Reshaping a minibinder for GG16720

The starting design was an 81-residue minibinder, and the modelling could not place it with any confidence on its target, the arthropod protein GG16720. All structures and outcomes here were computed, and none has been tested at the bench.

Target sequence: MFDQQVILVKWNEPYQKLASCDSSGIIFVWIKYEGRWSIELINDRNTPVTHFSWSHDGRMALICYQDGFVLVGSVAGQRYWSSMLNLESTITCGIWTPDDQQVYFGTTQGQVIVMDVHGAMVSQVQLSNDVPITSMAWSCEKFKMEEGEEAEPGVTNAGE

Starting binder: MSKREELREFDARIEALIAQGASAAELHRAEAEMYKHLGIRYWDGEDEGLTNEEQIAVLRRMIAISERALELIEQLEREQQ

Backbone model:
């Protein structure tokens, strides 16, 4: 049975699309046209997903899997690249750089891995010894709010 | 014709090809036609070098997932009435 608990949803504001991912790793990309929802993109690799995010401009999706596979695809469904990262640990989080030119990954072993938009590794740094990285954010905060209410803990992505 | 009915036609066509002993290349072409006709894309990409058995398994899985997706859409539409 493919119907599992939905574990995340991610809105793509530039393209007005919604991504959902269930616990088995099936991703649906939904669009709404004239009041009706439909699914335009399906992604399934039969492996749990540990991270999903849209690039800031909405043109790309980053998908990280429990076994270390990483995929970057276009919002239109074309795969740009994929890579099997042969790590001793699991990718737990990821983040697009503000200019959407690189992605950073965090692992359960305290590593940060940086890859460019073409899937080439730029660097790999051990930040802590066996302490998992559970989230990442850019500290370049553009202005949280006029009313002062984007005071989210854990910081935010910087725009561009 | 609804996309669900179209998927069922593709499913029947695929199963007929399997029963006829179609090659992996024939099955891959049929899969590509299904994607184009239904307007559904897949990020995890194209598989190559698959045996007939492996291609059949991939194809059946993607058809099943597509059927589930279309069922969810129909459920959503019924709940709005």
């Amino acid at each position: 049975m493919f119907d599992q608990q939905v574990i995340l949803v991610k809105w793509n504001e530039p393209y007005q699309k919604l991504a959902s991912c269930d616990s088995s790793g099936i991703i649906f990309v939904w669009i709404k046209y004239e009041g009706r929802w439909s699914i335009e993109l399906i992604n399934d690799r039969n492996t749990p997903v540990t991270h999903f995010s849209w690039s800031h401009d909405g043109r790309m999706a980053l998908i990280c899997y429990q076994d270390g596979f990483v995929l970057v695809g276009s919002v239109a469904g074309q795969r740009y690249w994929s890579s099997m990262l042969n790590l001793e640990s699991t990718i737990t989080c990821g983040i697009w750089t503000p200019d959407d030119q690189q992605v950073y990954f965090g692992t359960t072993q305290g590593q940060v891995i940086v890859m460019d938009v073409h899937g080439a590794m730029v660097s790999q740094v051990q930040l802590s010894n066996d302490v998992p990285i559970t989230s990442m954010a850019w500290s370049c905060e553009k202005f949280k709010m006029e009313e002062g209410e984007e005071a989210e803990p854990g910081v935010t992505n910087a725009g561009e | 014709m609804s996309k669900r009915e179209e998927l069922r036609e593709f499913d029947a066509r695929i199963e007929a090809l399997i029963a006829q002993g179609a090659s992996a290349a024939e099955l891959h072409r049929a899969e590509a036609e299904m994607y184009k006709h239904l307007g559904i894309r897949y990020w995890d990409g194209e598989d190559e070098g698959l045996t007939n058995e492996e291609q059949i398994a991939v194809l059946r899985r993607m058809i099943a997932i597509s059927e589930r997706a279309l069922e969810l859409i129909e459920q959503l539409e019924r709940e709005q009435q």

Each mutant was built on the current lead and compared with it. Mutations always refer to the binder.

In the modelling, Thr51→Ser appeared neutral for binding. The new serine sat in a loop and made no lasting contact with the target, so the starting design remained the lead.

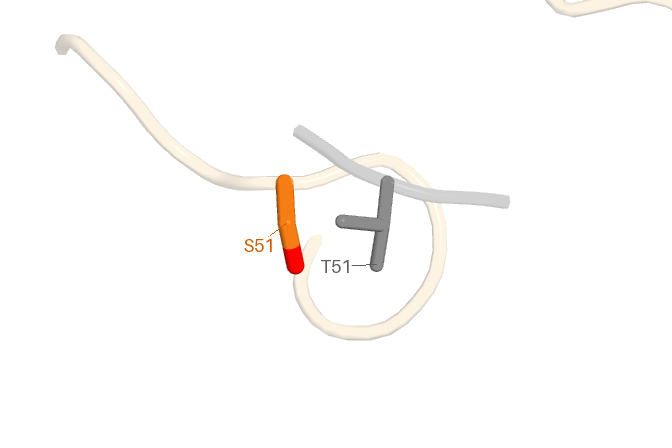
Thr51→Ser, with the old side chain gray and the new one orange; target residues, blue in these close-ups, are too distant to appear here. Each close-up shows one of several predicted models, with close polar atoms joined by dashes; the discussion ignores those that don't recur across predictions.

With Ile73→Glu, the predicted ranking rose far above the current lead. The binder now had a defined pose, in which this third-helix glutamate lay against target Ser38 and hydrogen-bonded to the backbone of target Ile39. An exposed strand backbone offers polar partners that an isoleucine side chain cannot use, which may explain the gain. This mutant became the lead.

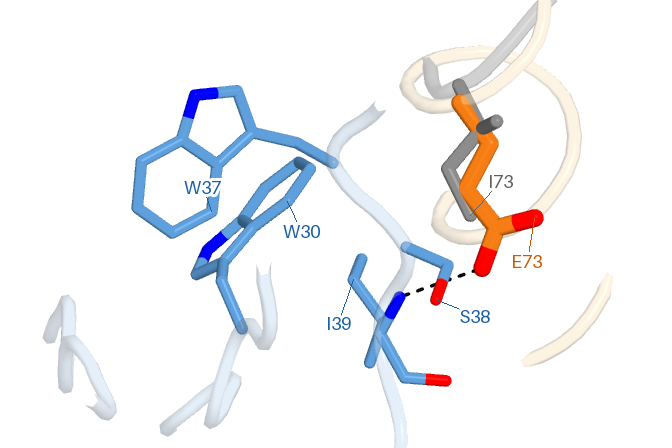
Ile73→Glu beside target Trp30, Trp37, Ser38 and Ile39.

The predicted binding call for Ile65→Thr was a loss. On the third helix, isoleucine had rested against target Ile26, Phe28, Ile42 and Asp44. Threonine packed only against Ile26, though it added a hydrogen bond to Asp44, and binder Arg61 lost its hydrogen bond to target Asn46. In this sequence, the new bond apparently did not make up for what was lost.

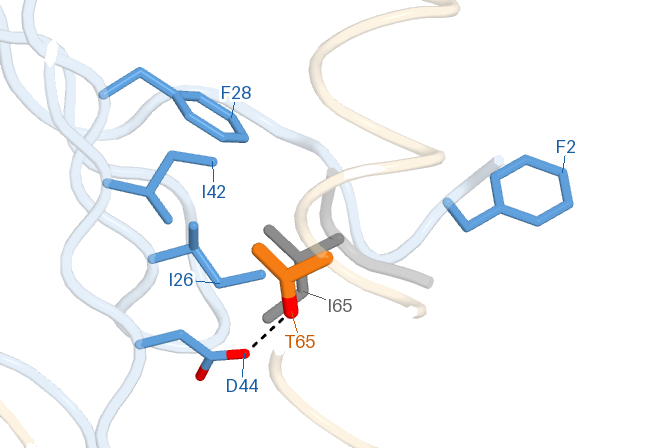
Ile65→Thr with target Phe2, Ile26, Phe28, Ile42 and Asp44.

If Met62→Tyr + Ile65→Thr + Glu77→Gln were made, binding would probably be badly compromised. The model no longer settled on a pose. In the lead, Met62 had grazed target Ile42 and Asp44, and Glu77 had formed a salt bridge with target Arg36. Neutral glutamine cannot supply that charge pairing, but with three third-helix positions changed together, the blame could not be assigned.

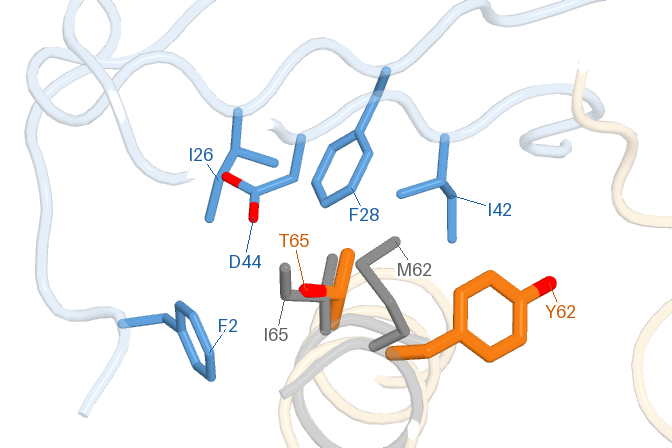
Met62→Tyr and Ile65→Thr, overlaid on the earlier pose, with target Phe2, Ile26, Phe28, Ile42 and Asp44.

For Asp11→Lys + Gly45→Ala + Ile65→Thr, the computed binding outlook was positive. Position 11, on the first helix, had no steady target contact before or after, and loop position 45 only brushed target Arg79 either way. Thr65 again hydrogen-bonded to target Asp44, but this time it also kept the packing against Ile26, Phe28 and Asp44. Since threonine alone had fared worse, one or both companion mutations presumably helped, though their own contacts did not show how. All three were carried forward.

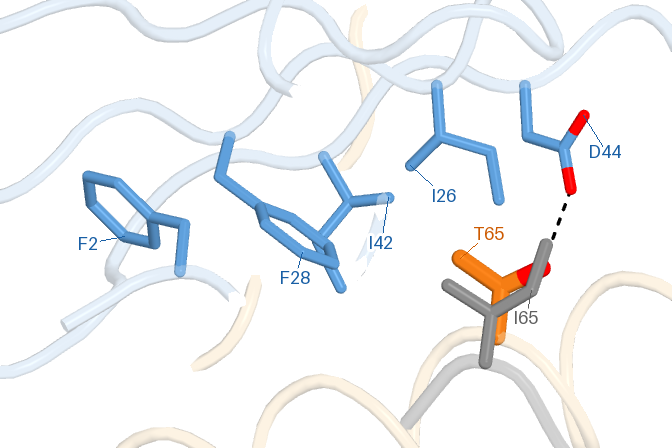
Ile65→Thr among target Phe2, Ile26, Phe28, Ile42 and Asp44.

The sequence containing Ala69→Val was predicted to bind much more loosely. Alanine, on the third helix, had nestled against target Phe28 and Ile39. Valine reached Ile42 as well, but binder Trp43 lost its packing against target Leu71, and binder Thr65 its packing against target Asp44. The pattern suggested a tight space where extra bulk disturbed the fit elsewhere.

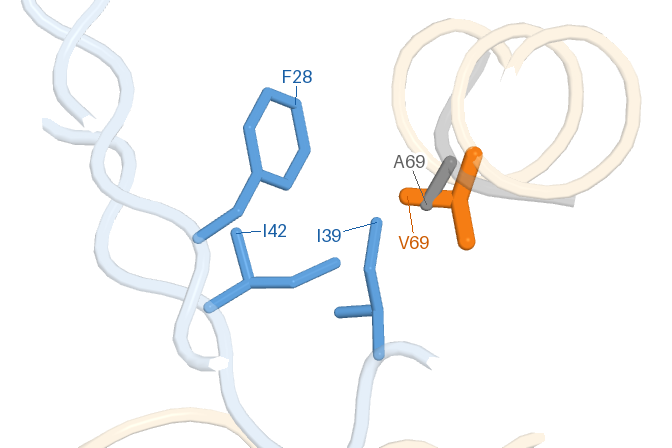
Ala69→Val against target Phe28, Ile39 and Ile42.

Going by the model, Leu72→Pro appeared to compromise binding severely. Leucine had leaned on target Phe28, whereas the proline mutant had no reliable placement. Proline lacks the backbone NH that helical hydrogen bonding needs, so it probably disrupted the third helix.

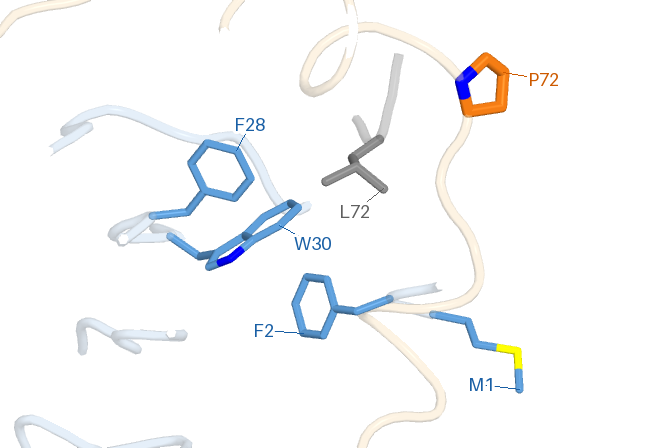
Leu72→Pro, superimposed on the earlier pose, with target Met1, Phe2, Phe28 and Trp30.

With Tyr42→His, the binder was predicted to rank below the current lead. Both rings at this loop position packed against target Ile42. Histidine added a hydrogen bond to that residue's backbone, and binder Trp43 gained a backbone hydrogen bond to target Asn43. These additions did not explain the decline, although the smaller, more polar ring may have covered the isoleucine less well.

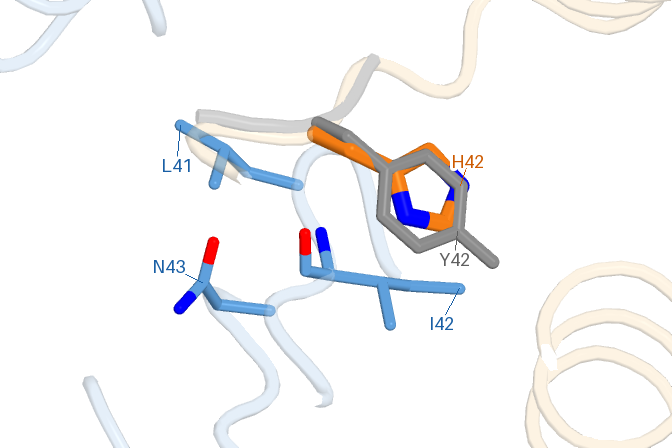
Tyr42→His near target Leu41, Ile42 and Asn43.

The computed call for Ser66→Lys was a large loss of binding. Either side chain on the third helix made only glancing contact with target Ile42, and the differences showed up in the loop. Binder Asp44 gained hydrogen bonds to the backbone of target Asp44 and Arg45, while binder Arg41 lost its backbone pairing with target Glu40. The long lysine may have nudged the loop away from that strand.

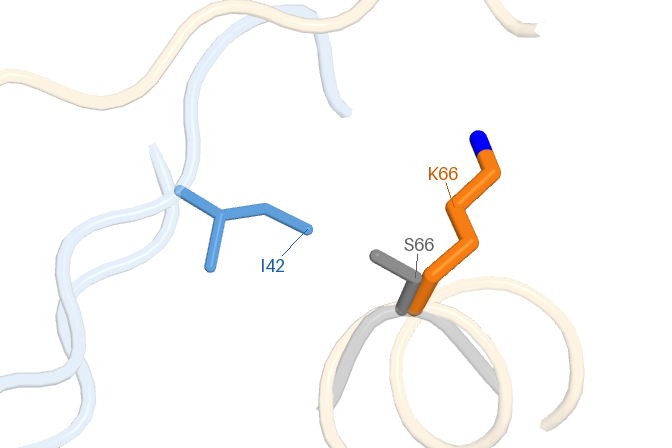
Ser66→Lys next to target Ile42.

If Leu72→Phe were made, binding would probably stay about the same. Phenylalanine kept leucine's contact with target Phe28 and extended to Trp30, while binder Thr65 picked up target Ile42. There seemed to be room for an aromatic ring but no clear reward for it, and leucine stayed.

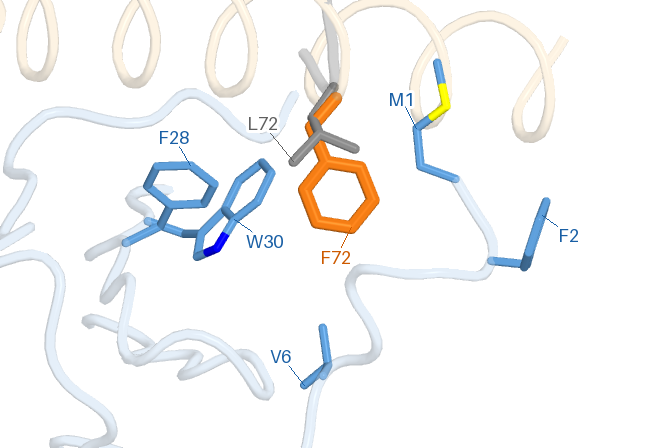
Leu72→Phe with target Met1, Phe2, Val6, Phe28 and Trp30.

The predicted binding outlook for Leu72→Glu was neutral. Glutamate traded the contact with target Phe28 for one with Trp30, and the lead was unchanged. Tolerance of both a ring and a charge suggested a partly exposed position, where suiting the helix mattered more than being hydrophobic.

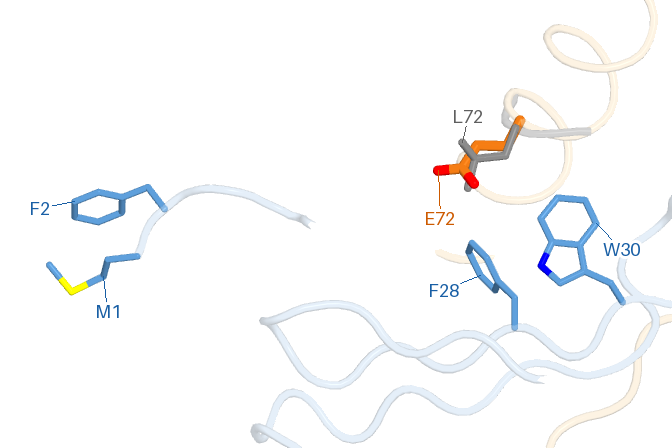
Leu72→Glu with target Met1, Phe2, Phe28 and Trp30.

The sequence containing Arg61→Ile bound far more weakly in the prediction. From the third helix, arginine had packed against target Asp44 and Asn46, forming a salt bridge with the first and a hydrogen bond with the second. Isoleucine kept only the packing against Asp44. This polar target loop appeared to need arginine's reach and positive charge.

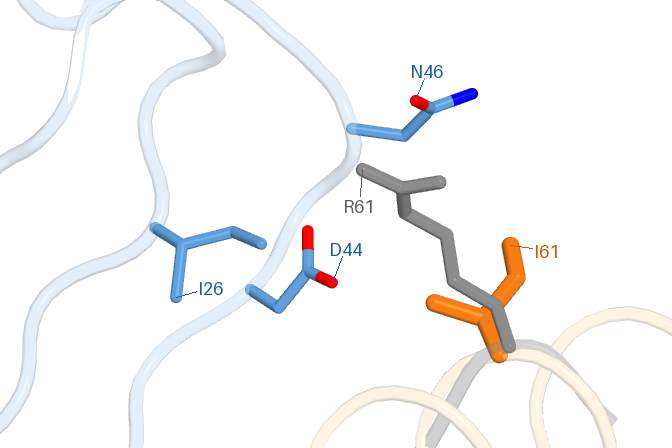
Arg61→Ile facing target Ile26, Asp44 and Asn46.

As modelled, Leu72→Val + Glu73→Tyr + Gln75→Asn appeared to harm binding greatly. No dependable pose remained. Leu72 had touched target Phe28, and Glu73 had packed against target Ser38 and Ile39 while bonding to the latter's backbone; Gln75 had no steady partner. Removing Glu73 was a plausible cause, but valine and asparagine are also poorer helix formers than the residues they replaced, and the effects could not be separated.

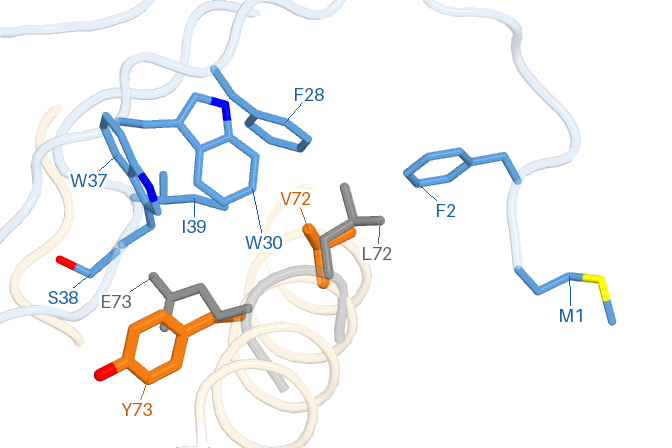
Leu72→Val and Glu73→Tyr with target Met1, Phe2, Phe28, Trp30, Trp37, Ser38 and Ile39.

With Met62→Tyr, the predicted ranking climbed well above the current lead. Methionine had only skimmed target Asp44, whereas tyrosine packed against it. In the loop, binder Tyr42 also reached that residue, and binder Asp44 bonded to its backbone and took over from binder Trp43 in packing against target Asn43. The ring may have filled a gap and helped seat the loop. It was carried forward, and its poor showing in the earlier triple mutant evidently depended on the surrounding sequence.

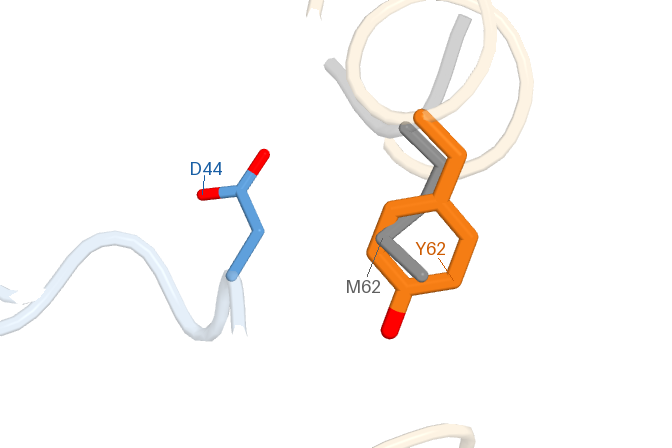
Met62→Tyr beside target Asp44.

The predicted call for Ala69→Glu was a steep drop in binding. Alanine's fit against target Phe28 and Ile39 gave way to a complex the model could not place. As with valine, the side chain was probably too large, and here it also brought a charge into a hydrophobic spot.

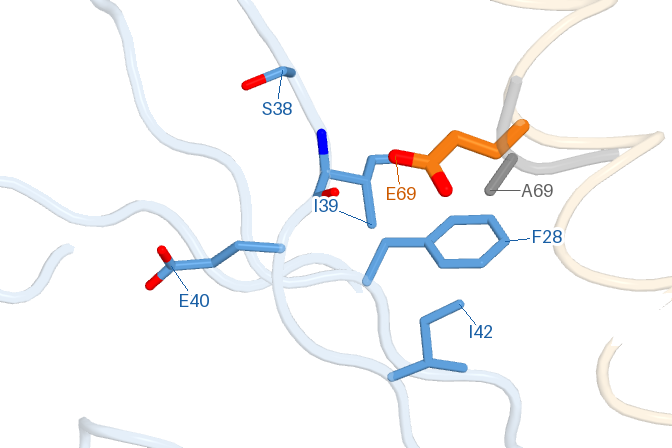
Ala69→Glu, laid over the earlier pose, with target Phe28, Ser38, Ile39, Glu40 and Ile42.

The best design overall carried Asp11→Lys + Gly45→Ala + Met62→Tyr + Ile65→Thr + Ile73→Glu. It ranked far above the start, with a confidently predicted interface.

Final binder: MSKREELREFKARIEALIAQGASAAELHRAEAEMYKHLGIRYWDAEDEGLTNEEQIAVLRRYIATSERALELEEQLEREQQ

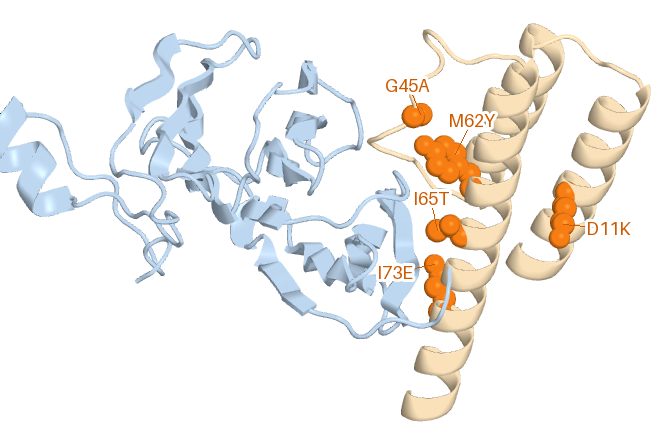
The final complex, with the target pale blue, the binder pale orange and side chains that differ from the start as orange spheres.

The predictions favored a binder that gripped this target with a loop and a helix. In the loop, Arg41 and Trp43 paired backbone to backbone with the target strand at Glu40 and Ile42, and Tyr42 did better than histidine against that isoleucine. Binder Trp43 sat among target Val29, Leu41, Phe52, Trp54, Ala61, Ile63 and Leu71, while binder Glu46 formed a salt bridge with target Arg79. Both looked worth keeping, though neither was mutated.

Along the helix, the models favored arginine at 61 and tyrosine at 62 against target Asp44, with threonine at 65 bonding to it when accompanied by Lys11 and Ala45. They preferred small residues at 66 and 69, and glutamate at 73 for the backbone of target Ile39. Binder Arg68 and Glu77 added salt bridges to target Asp3 and Arg36, and position 72 accepted leucine, phenylalanine or glutamate. The changes to avoid, by these predictions, were bulk at 66 or 69, proline in the helix, and loss of the polar anchors at 61 and 73.